Designing a minibinder for a DUF2867 protein

A histidine marks the target strand that pairs with the starting binder, lying between residues that hydrogen-bond to the binder's backbone. The target is a DUF2867 domain-containing protein from Thermoleophilia, and the binder is a 68-residue minibinder.

Target sequence: MASDAAIPTLLDTLVPTWTDRTVHGLDVAASPDRVAAAIRATSLDDAHVARLLVAVRTFGASLGQHKPFVETGDFEPGFVRLGETEREVCLGFIGRPWPGGEPGDSVYTAEEFVAAEALDQVKVAVSIRCTGADYGTLLITESRIVVGPLAKRNFGLYWRLVKPASSLVRSSLLRAIARQAEGGTLS

Starting binder sequence: MKLSESERELERLRREASNGDFDHEGVVYEIDTSGNGTTYKPISEDDEDVFFRLLFRSFFFFFFFFFR

Predicted structure:
Amino acid sequence: MASDAAIPTLLDTLVPTWTDRTVHGLDVAASPDRVAAAIRATSLDDAHVARLLVAVRTFGASLGQHKPFVETGDFEPGFVRLGETEREVCLGFIGRPWPGGEPGDSVYTAEEFVAAEALDQVKVAVSIRCTGADYGTLLITESRIVVGPLAKRNFGLYWRLVKPASSLVRSSLLRAIARQAEGGTLS
Amino acid sequence: MKLSESERELERLRREASNGDFDHEGVVYEIDTSGNGTTYKPISEDDEDVFFRLLFRSFFFFFFFFFR
Repeated sequence: MASDAAIPTLLDTLVPTWTDRTVHGLDVAASPDRVAAAIRATSLDDAHVARLLVAVRTFGASLGQHKPFVETGDFEPGFVRLGETEREVCLGFIGRPWPGGEPGDSVYTAEEFVAAEALDQVKVAVSIRCTGADYGTLLITESRIVVGPLAKRNFGLYWRLVKPASSLVRSSLLRAIARQAEGGTLS
Repeated sequence: MKLSESERELERLRREASNGDFDHEGVVYEIDTSGNGTTYKPISEDDEDVFFRLLFRSFFFFFFFFFR
């Protein structure tokens, strides 16, 4: 009945090809259902590094919020919720994140995101998902970036500087979700 | 078990790094695919804590001395 073929993710439908990709994974000692609930329940207050970096960008406007980061779009400025499945939530961004870049549209649907051309912009999709494993649950966040041809230089310089911090933000977020799933009460 | 391509890649790398040992709790594994290759990098909680302390000191100094 089950196939050995890889299962497509929601992220695969949103960004089937990319310029850059990072994947972070963390083993969680909780059921997949508990981890999936934690993905939807975790707030930025629970992810210390991610919280600090977002607060810096917003000049503190995001401090004190206790809403799930996936509902508010507070993961990073300009990200919007593109959709979800039972065990995956996807957020997306289209814009010019480097200094001096003009703002992009901040509201769009998944269909608009998929259709959009990233000429002088980048398209970024972030998936946060989980899957069952022998030891418990594998918690994953995956980012895929499509760099528009007119954005290559600006994004290249930007990403070289920001990428190490982004990696730590992703790691901090996964640990917060894991703490919620392993020790918290989930609704 | 049904896994995506990224999940299969993570499982393979995790098993190789642990040598079959499952006591690597709290380690985040990173796969970065840019340019010509894939890199594998474990990120421990200690690495994050050091970064958080440095960033917090910079954030505090920057905001309280320059943007009050």

Besides the strand running beside this histidine, target H24, the binder brings two helices and a phenylalanine-rich tail to the interface. All structures, and every verdict on binding, come from computation rather than measurement. Each round makes replacements in the baseline, the best binder design so far.

Round 1. What follows from D to F at position 32, F to Y at positions 65 and 66, and R to F at position 68? Prediction: The set scores above the start and becomes the baseline. The pose shifts, and previously unengaged tail residues reach the target. Binder Y65 meets target R57, while binder Y66 and F68 lie against target F93 and P97. F68 also nestles among target F79, V124, Y158 and W159, its backbone hydrogen-bonding to partners including target R170. Binder F32 trades a salt bridge with target K163 for packing. Filling an aromatic pocket plausibly helps, though no single replacement can take the credit.

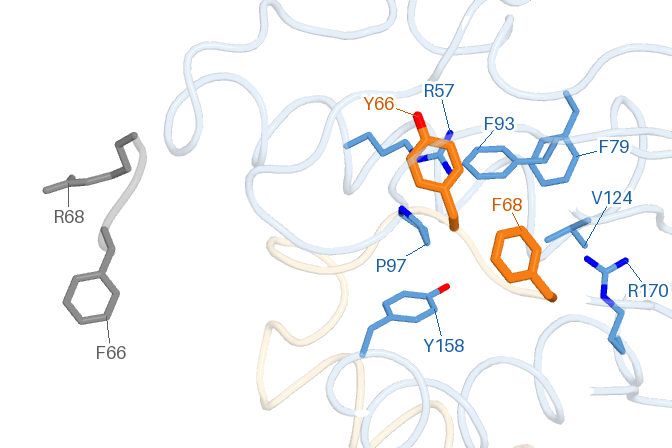
R to F at position 68 and F to Y at position 66 near target F93, P97 and Y158, with old side chains gray (laid onto the new pose), new ones orange and target residues blue. Only one of the repeated predictions is pictured each time, with dashes for its possible hydrogen bonds; a bond that most other predictions lack is treated as absent in the text.

Round 2. How do R to Q at position 14 and F to I at position 22 fare? Prediction: Predicted binding is about the same, and the baseline stays. Binder Q14 still touches target D27 but cannot form the salt bridge, and both replaced positions lose target Y135. Binder R15 moves against Y135, which may compensate.

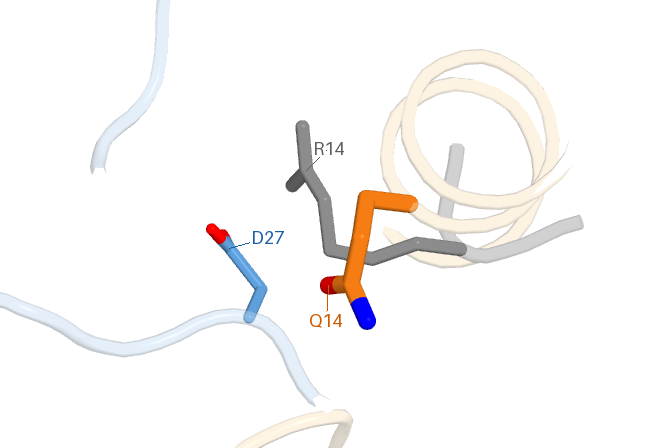
R to Q at position 14 beside target D27, with the old binder laid onto the new pose.

Round 3. What does F to S at position 62 do? Prediction: It scores level with the baseline and is not kept. The phenylalanine rests on target V56 and F59, whereas serine only grazes V56, suggesting that this packing is dispensable.

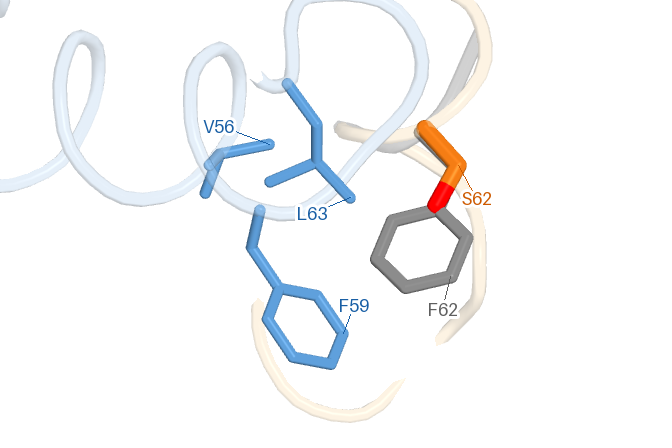
F to S at position 62 near target V56, F59 and L63.

Round 4. What about E to L at position 5? Prediction: Binding is expected to hold steady, so the baseline stands. Either side chain merely brushes target A6, which probably leaves leucine little surface to bury.

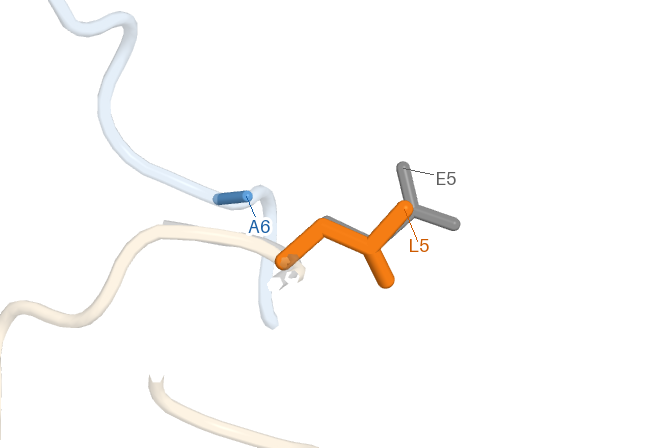
E to L at position 5 beside target A6.

Round 5. What comes of E to R at position 45 with F to H at position 60? Prediction: The pair is predicted to strengthen binding and is carried forward. Binder R45 puts a positive charge near target R175, and binder H60 gives up the phenylalanine's contacts with target L161, V162 and A165. Binder F61 takes over much of that patch, and binder Y66 gains a hydrogen bond to the backbone of target P77. The replaced residues' own contacts do not explain the result.

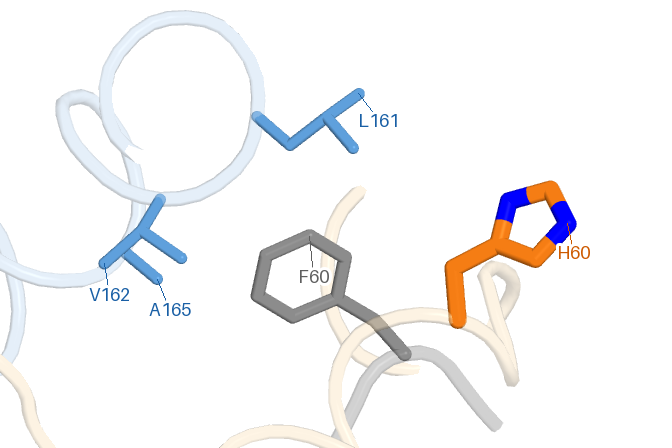
F to H at position 60 near target L161, V162 and A165.

Round 6. How does the design respond to R to Q at position 8, E to D at position 11, F to T at position 32 and S to T at position 34? Prediction: There is no clear predicted gain or loss, and none is kept. The shorter binder D11 loses the hydrogen bond to target Y135, while binder T32 makes one to target K163. Binder Q8 and T34 hardly reach the target. Lost and new contacts may cancel.

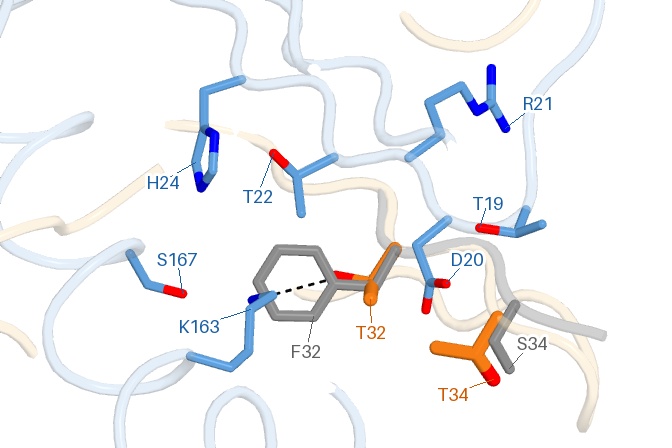
F to T at position 32 and S to T at position 34 near target T19, D20 and K163.

Round 7. What is the effect of E to Q at position 7 and E to V at position 48? Prediction: Predicted binding is weaker, so the baseline is retained. Binder E7 loses its salt bridge to target R129, and binder E48 its bridge to target R175. Both neutral replacements keep some packing, which points to charge pairing as the cause without showing which position matters more.

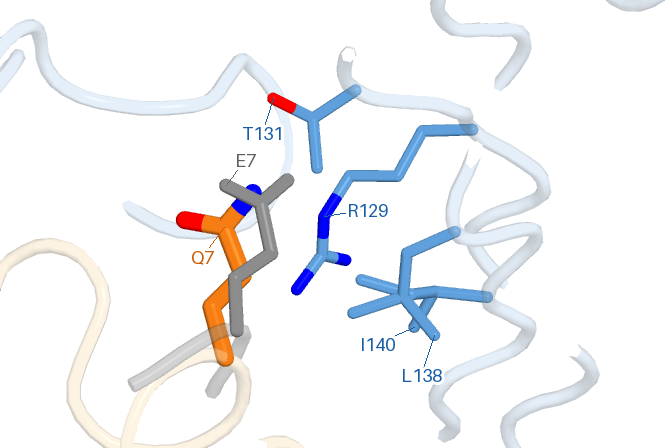
E to Q at position 7 near target R129, T131, L138 and I140.

Round 8. Where does F to R at position 61 lead? Prediction: The variant scores below the baseline and is dropped. The phenylalanine covers target L161, V162 and A165, but arginine finds no lasting partner. A charged side chain probably suits this nonpolar patch poorly.

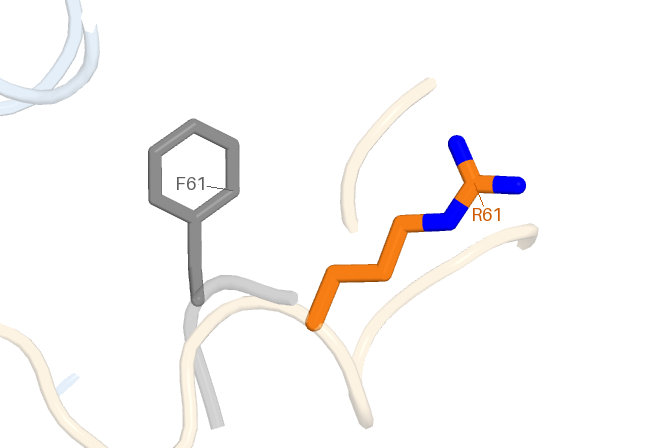
F to R at position 61, with the old binder laid onto the new pose and no target residue near enough to draw.

Round 9. What happens with G to A at position 35 and F to W at position 52? Prediction: Computed binding is essentially unchanged, and neither is adopted. Binder position 35 still only skims target T19. Binder W52 keeps target V49 and L52 and adds target L168, but the larger ring brings no evident benefit.

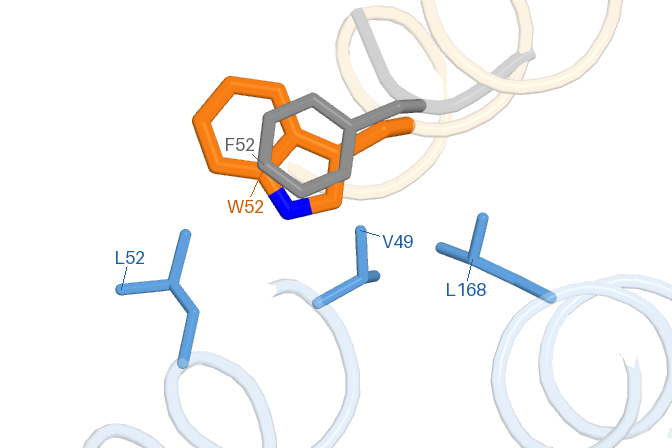
F to W at position 52 among target V49, L52 and L168.

Round 10. How does F to R at position 51 fare? Prediction: It brings a predicted gain and joins the baseline. Where phenylalanine leans on target L168, arginine hydrogen-bonds to target S167. A long side chain that donates hydrogen bonds may suit this polar edge of the helix. Binder F61 also moves from target L161 and A165 to V56, so the effect may not be purely local.

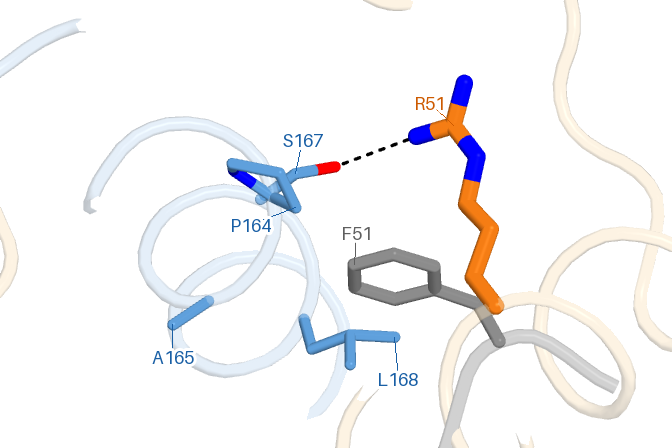
F to R at position 51 near target S167 and L168.

Round 11. What does R to E at both positions 14 and 51 do? Prediction: The result is expected to be a much weaker binder and is set aside. Binder E14 faces target D27 with a like charge in place of a salt bridge. Binder E51 touches target L168 but loses the hydrogen bond to target S167. Since glutamine at position 14 is tolerated in round 2, repulsion seems likelier to matter than the missing bridge, though position 51 may contribute too.

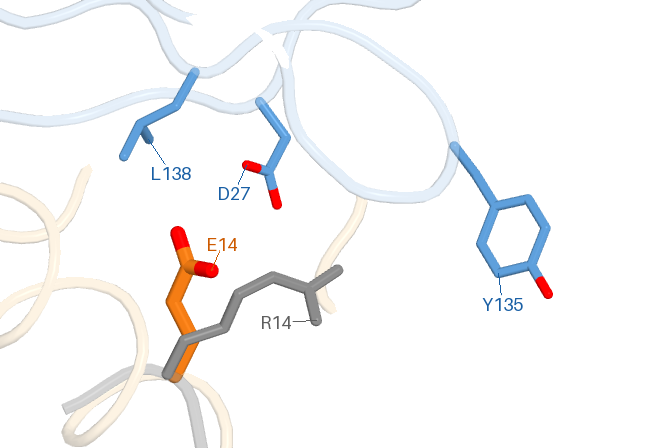
R to E at position 14 near target D27, Y135 and L138.

Round 12. What about F to H at position 32 with F to M at position 61? Prediction: Together they are predicted to weaken binding, and the baseline stays. Binder H32 keeps target T22 and K163 but loses H24, while binder M61 keeps target V56 and adds L53. Threonine at position 32 also lacks the H24 contact in round 6 without a net cost, so the contacts leave the cause unclear.

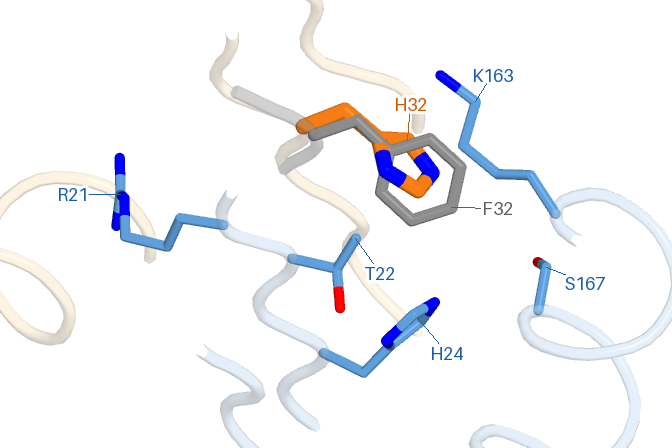
F to H at position 32 near target T22, H24 and K163.

Round 13. What follows from E to A at position 30? Prediction: This is a predicted loss, so glutamate remains. Alanine still touches target H24 but cannot hydrogen-bond to it or to target S167. Binder R51 also loses its bond to S167, suggesting that the glutamate supports a small polar network.

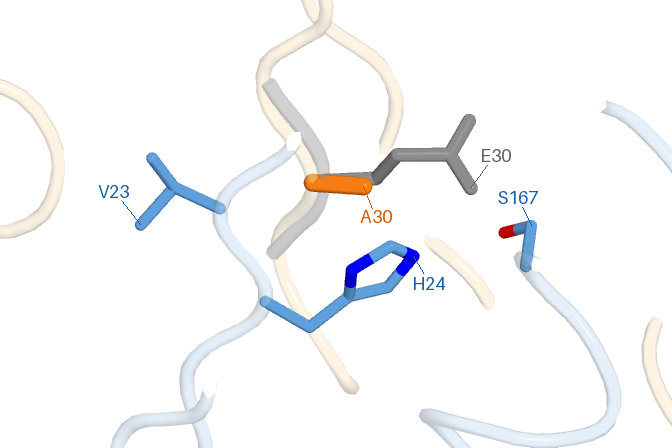
E to A at position 30 near target V23, H24 and S167.

Round 14. How does the design take R to W at position 45? Prediction: It scores far below the baseline and is discarded. Tryptophan lies against target R175 and removes the like-charge pairing, so local contacts do not explain the drop. In the tail, binder Y65 loses its backbone hydrogen bond to target R57 and binder F67 leaves target S166, hinting at an indirect effect.

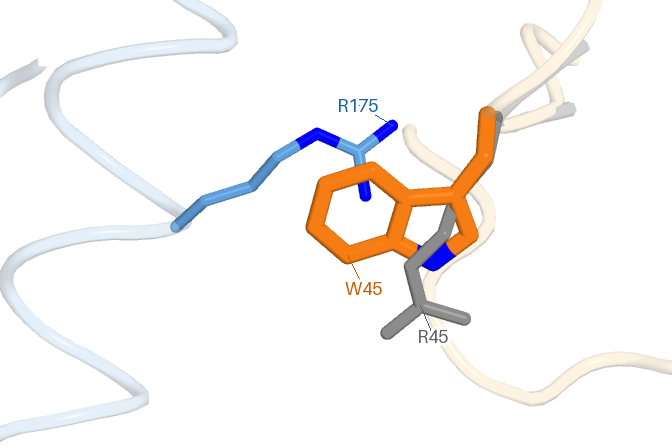
R to W at position 45 beside target R175.

Round 15. What comes of L to I at position 10 and F to L at position 52? Prediction: Predicted binding is stronger, and both enter the baseline. Binder I10 keeps target V23, G25 and L138 but loses I140. Binder L52 keeps target V49 and L168 but loses target L52, and binder E11 gains packing against target L138. A better fit of shape is possible, but the contacts give no clear reason.

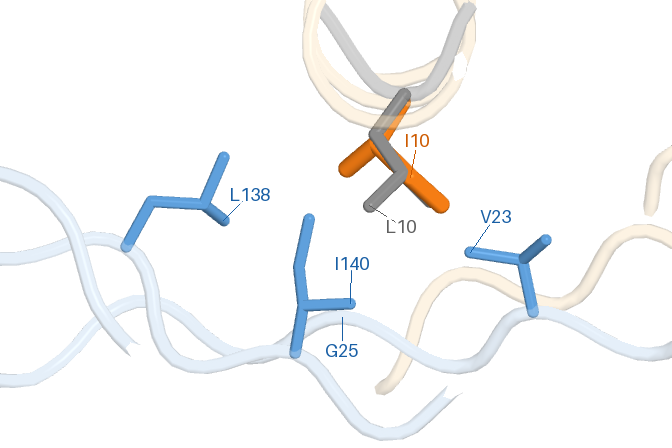
L to I at position 10 near target V23, G25, L138 and I140.

Round 16. What is the effect of L to K at position 3, R to E at position 45, E to F at position 48 and L to E at position 54? Prediction: The set scores about even with the baseline and is not kept. Binder K3 loses the backbone hydrogen bond to target I7, and binder F48 exchanges polar bonds to target S171 and R175 for packing on V49 and S171. Binder E45 scarcely meets target R175, and position 54 stays off the interface. Added packing may offset the lost bonds.

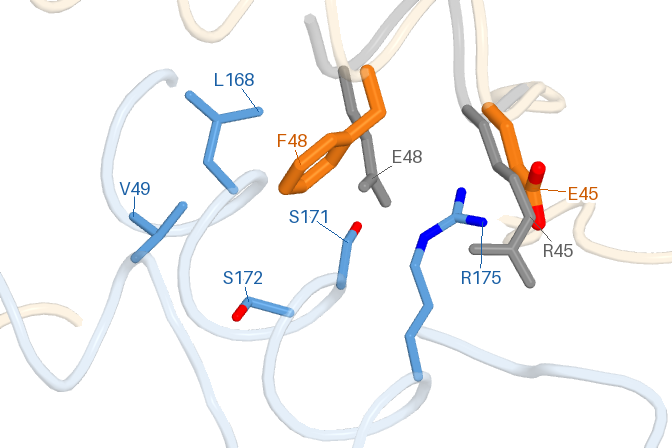
E to F at position 48 and R to E at position 45 near target V49, L168, S171 and R175.

Round 17. What happens with S to T at position 4 and I to V at position 31? Prediction: The pair gives a large predicted loss, and the baseline stands. Binder T4 lacks serine's hydrogen bond to target R129. Binder V31 keeps its backbone pairing with target V23 but no longer packs against it, and binder L3 loses its backbone bond to target I7. These small changes may loosen both the N-terminus and the strand, though their shares cannot be separated.

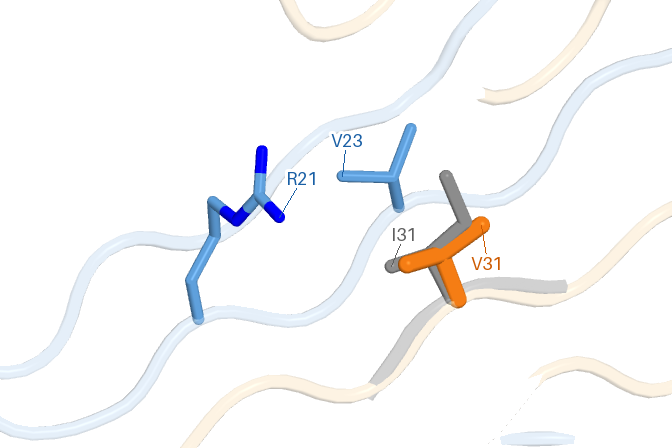
I to V at position 31 near target R21 and V23.

The best design overall comes from round 15 and carries the replacements of rounds 1, 5, 10 and 15. It is expected to be a much stronger binder than the start, and its interface is modelled with confidence.

Final binder sequence: MKLSESEREIERLRREASNGDFDHEGVVYEIFTSGNGTTYKPISRDDEDVRLRLLFRSFHFFFFYYFF

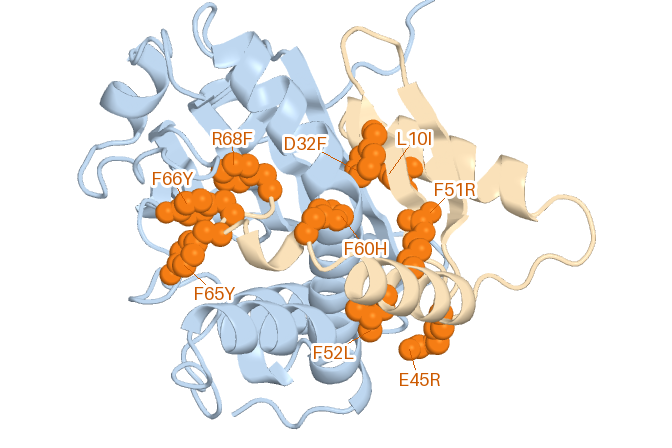
The final complex, with the target pale blue, the binder pale orange and side chains that differ from the start as orange spheres.

What does this target want from a binder? The predictions favor a strand whose positions 29, 31 and 33 pair with the backbone of target G25, V23 and R21. Around it, they favor glutamate at binder position 30 for target H24 and S167, and arginine at position 51 for S167. Changes made in groups also support an aromatic tail, with binder Y66 and F68 against target F79, F93 and P97.

On similarly shared evidence, the predictions favor serine at binder position 4 and an acid at 7 for target R129, isoleucines at 10 and 31 for target V23, and leucine at 52 for target V49 and L168. An acid at position 48 suits target R175, although phenylalanine is tolerated in one combination. The predictions disfavor alanine at binder position 30, tryptophan at 45, arginine at 61, and acids at 14 and 51 together.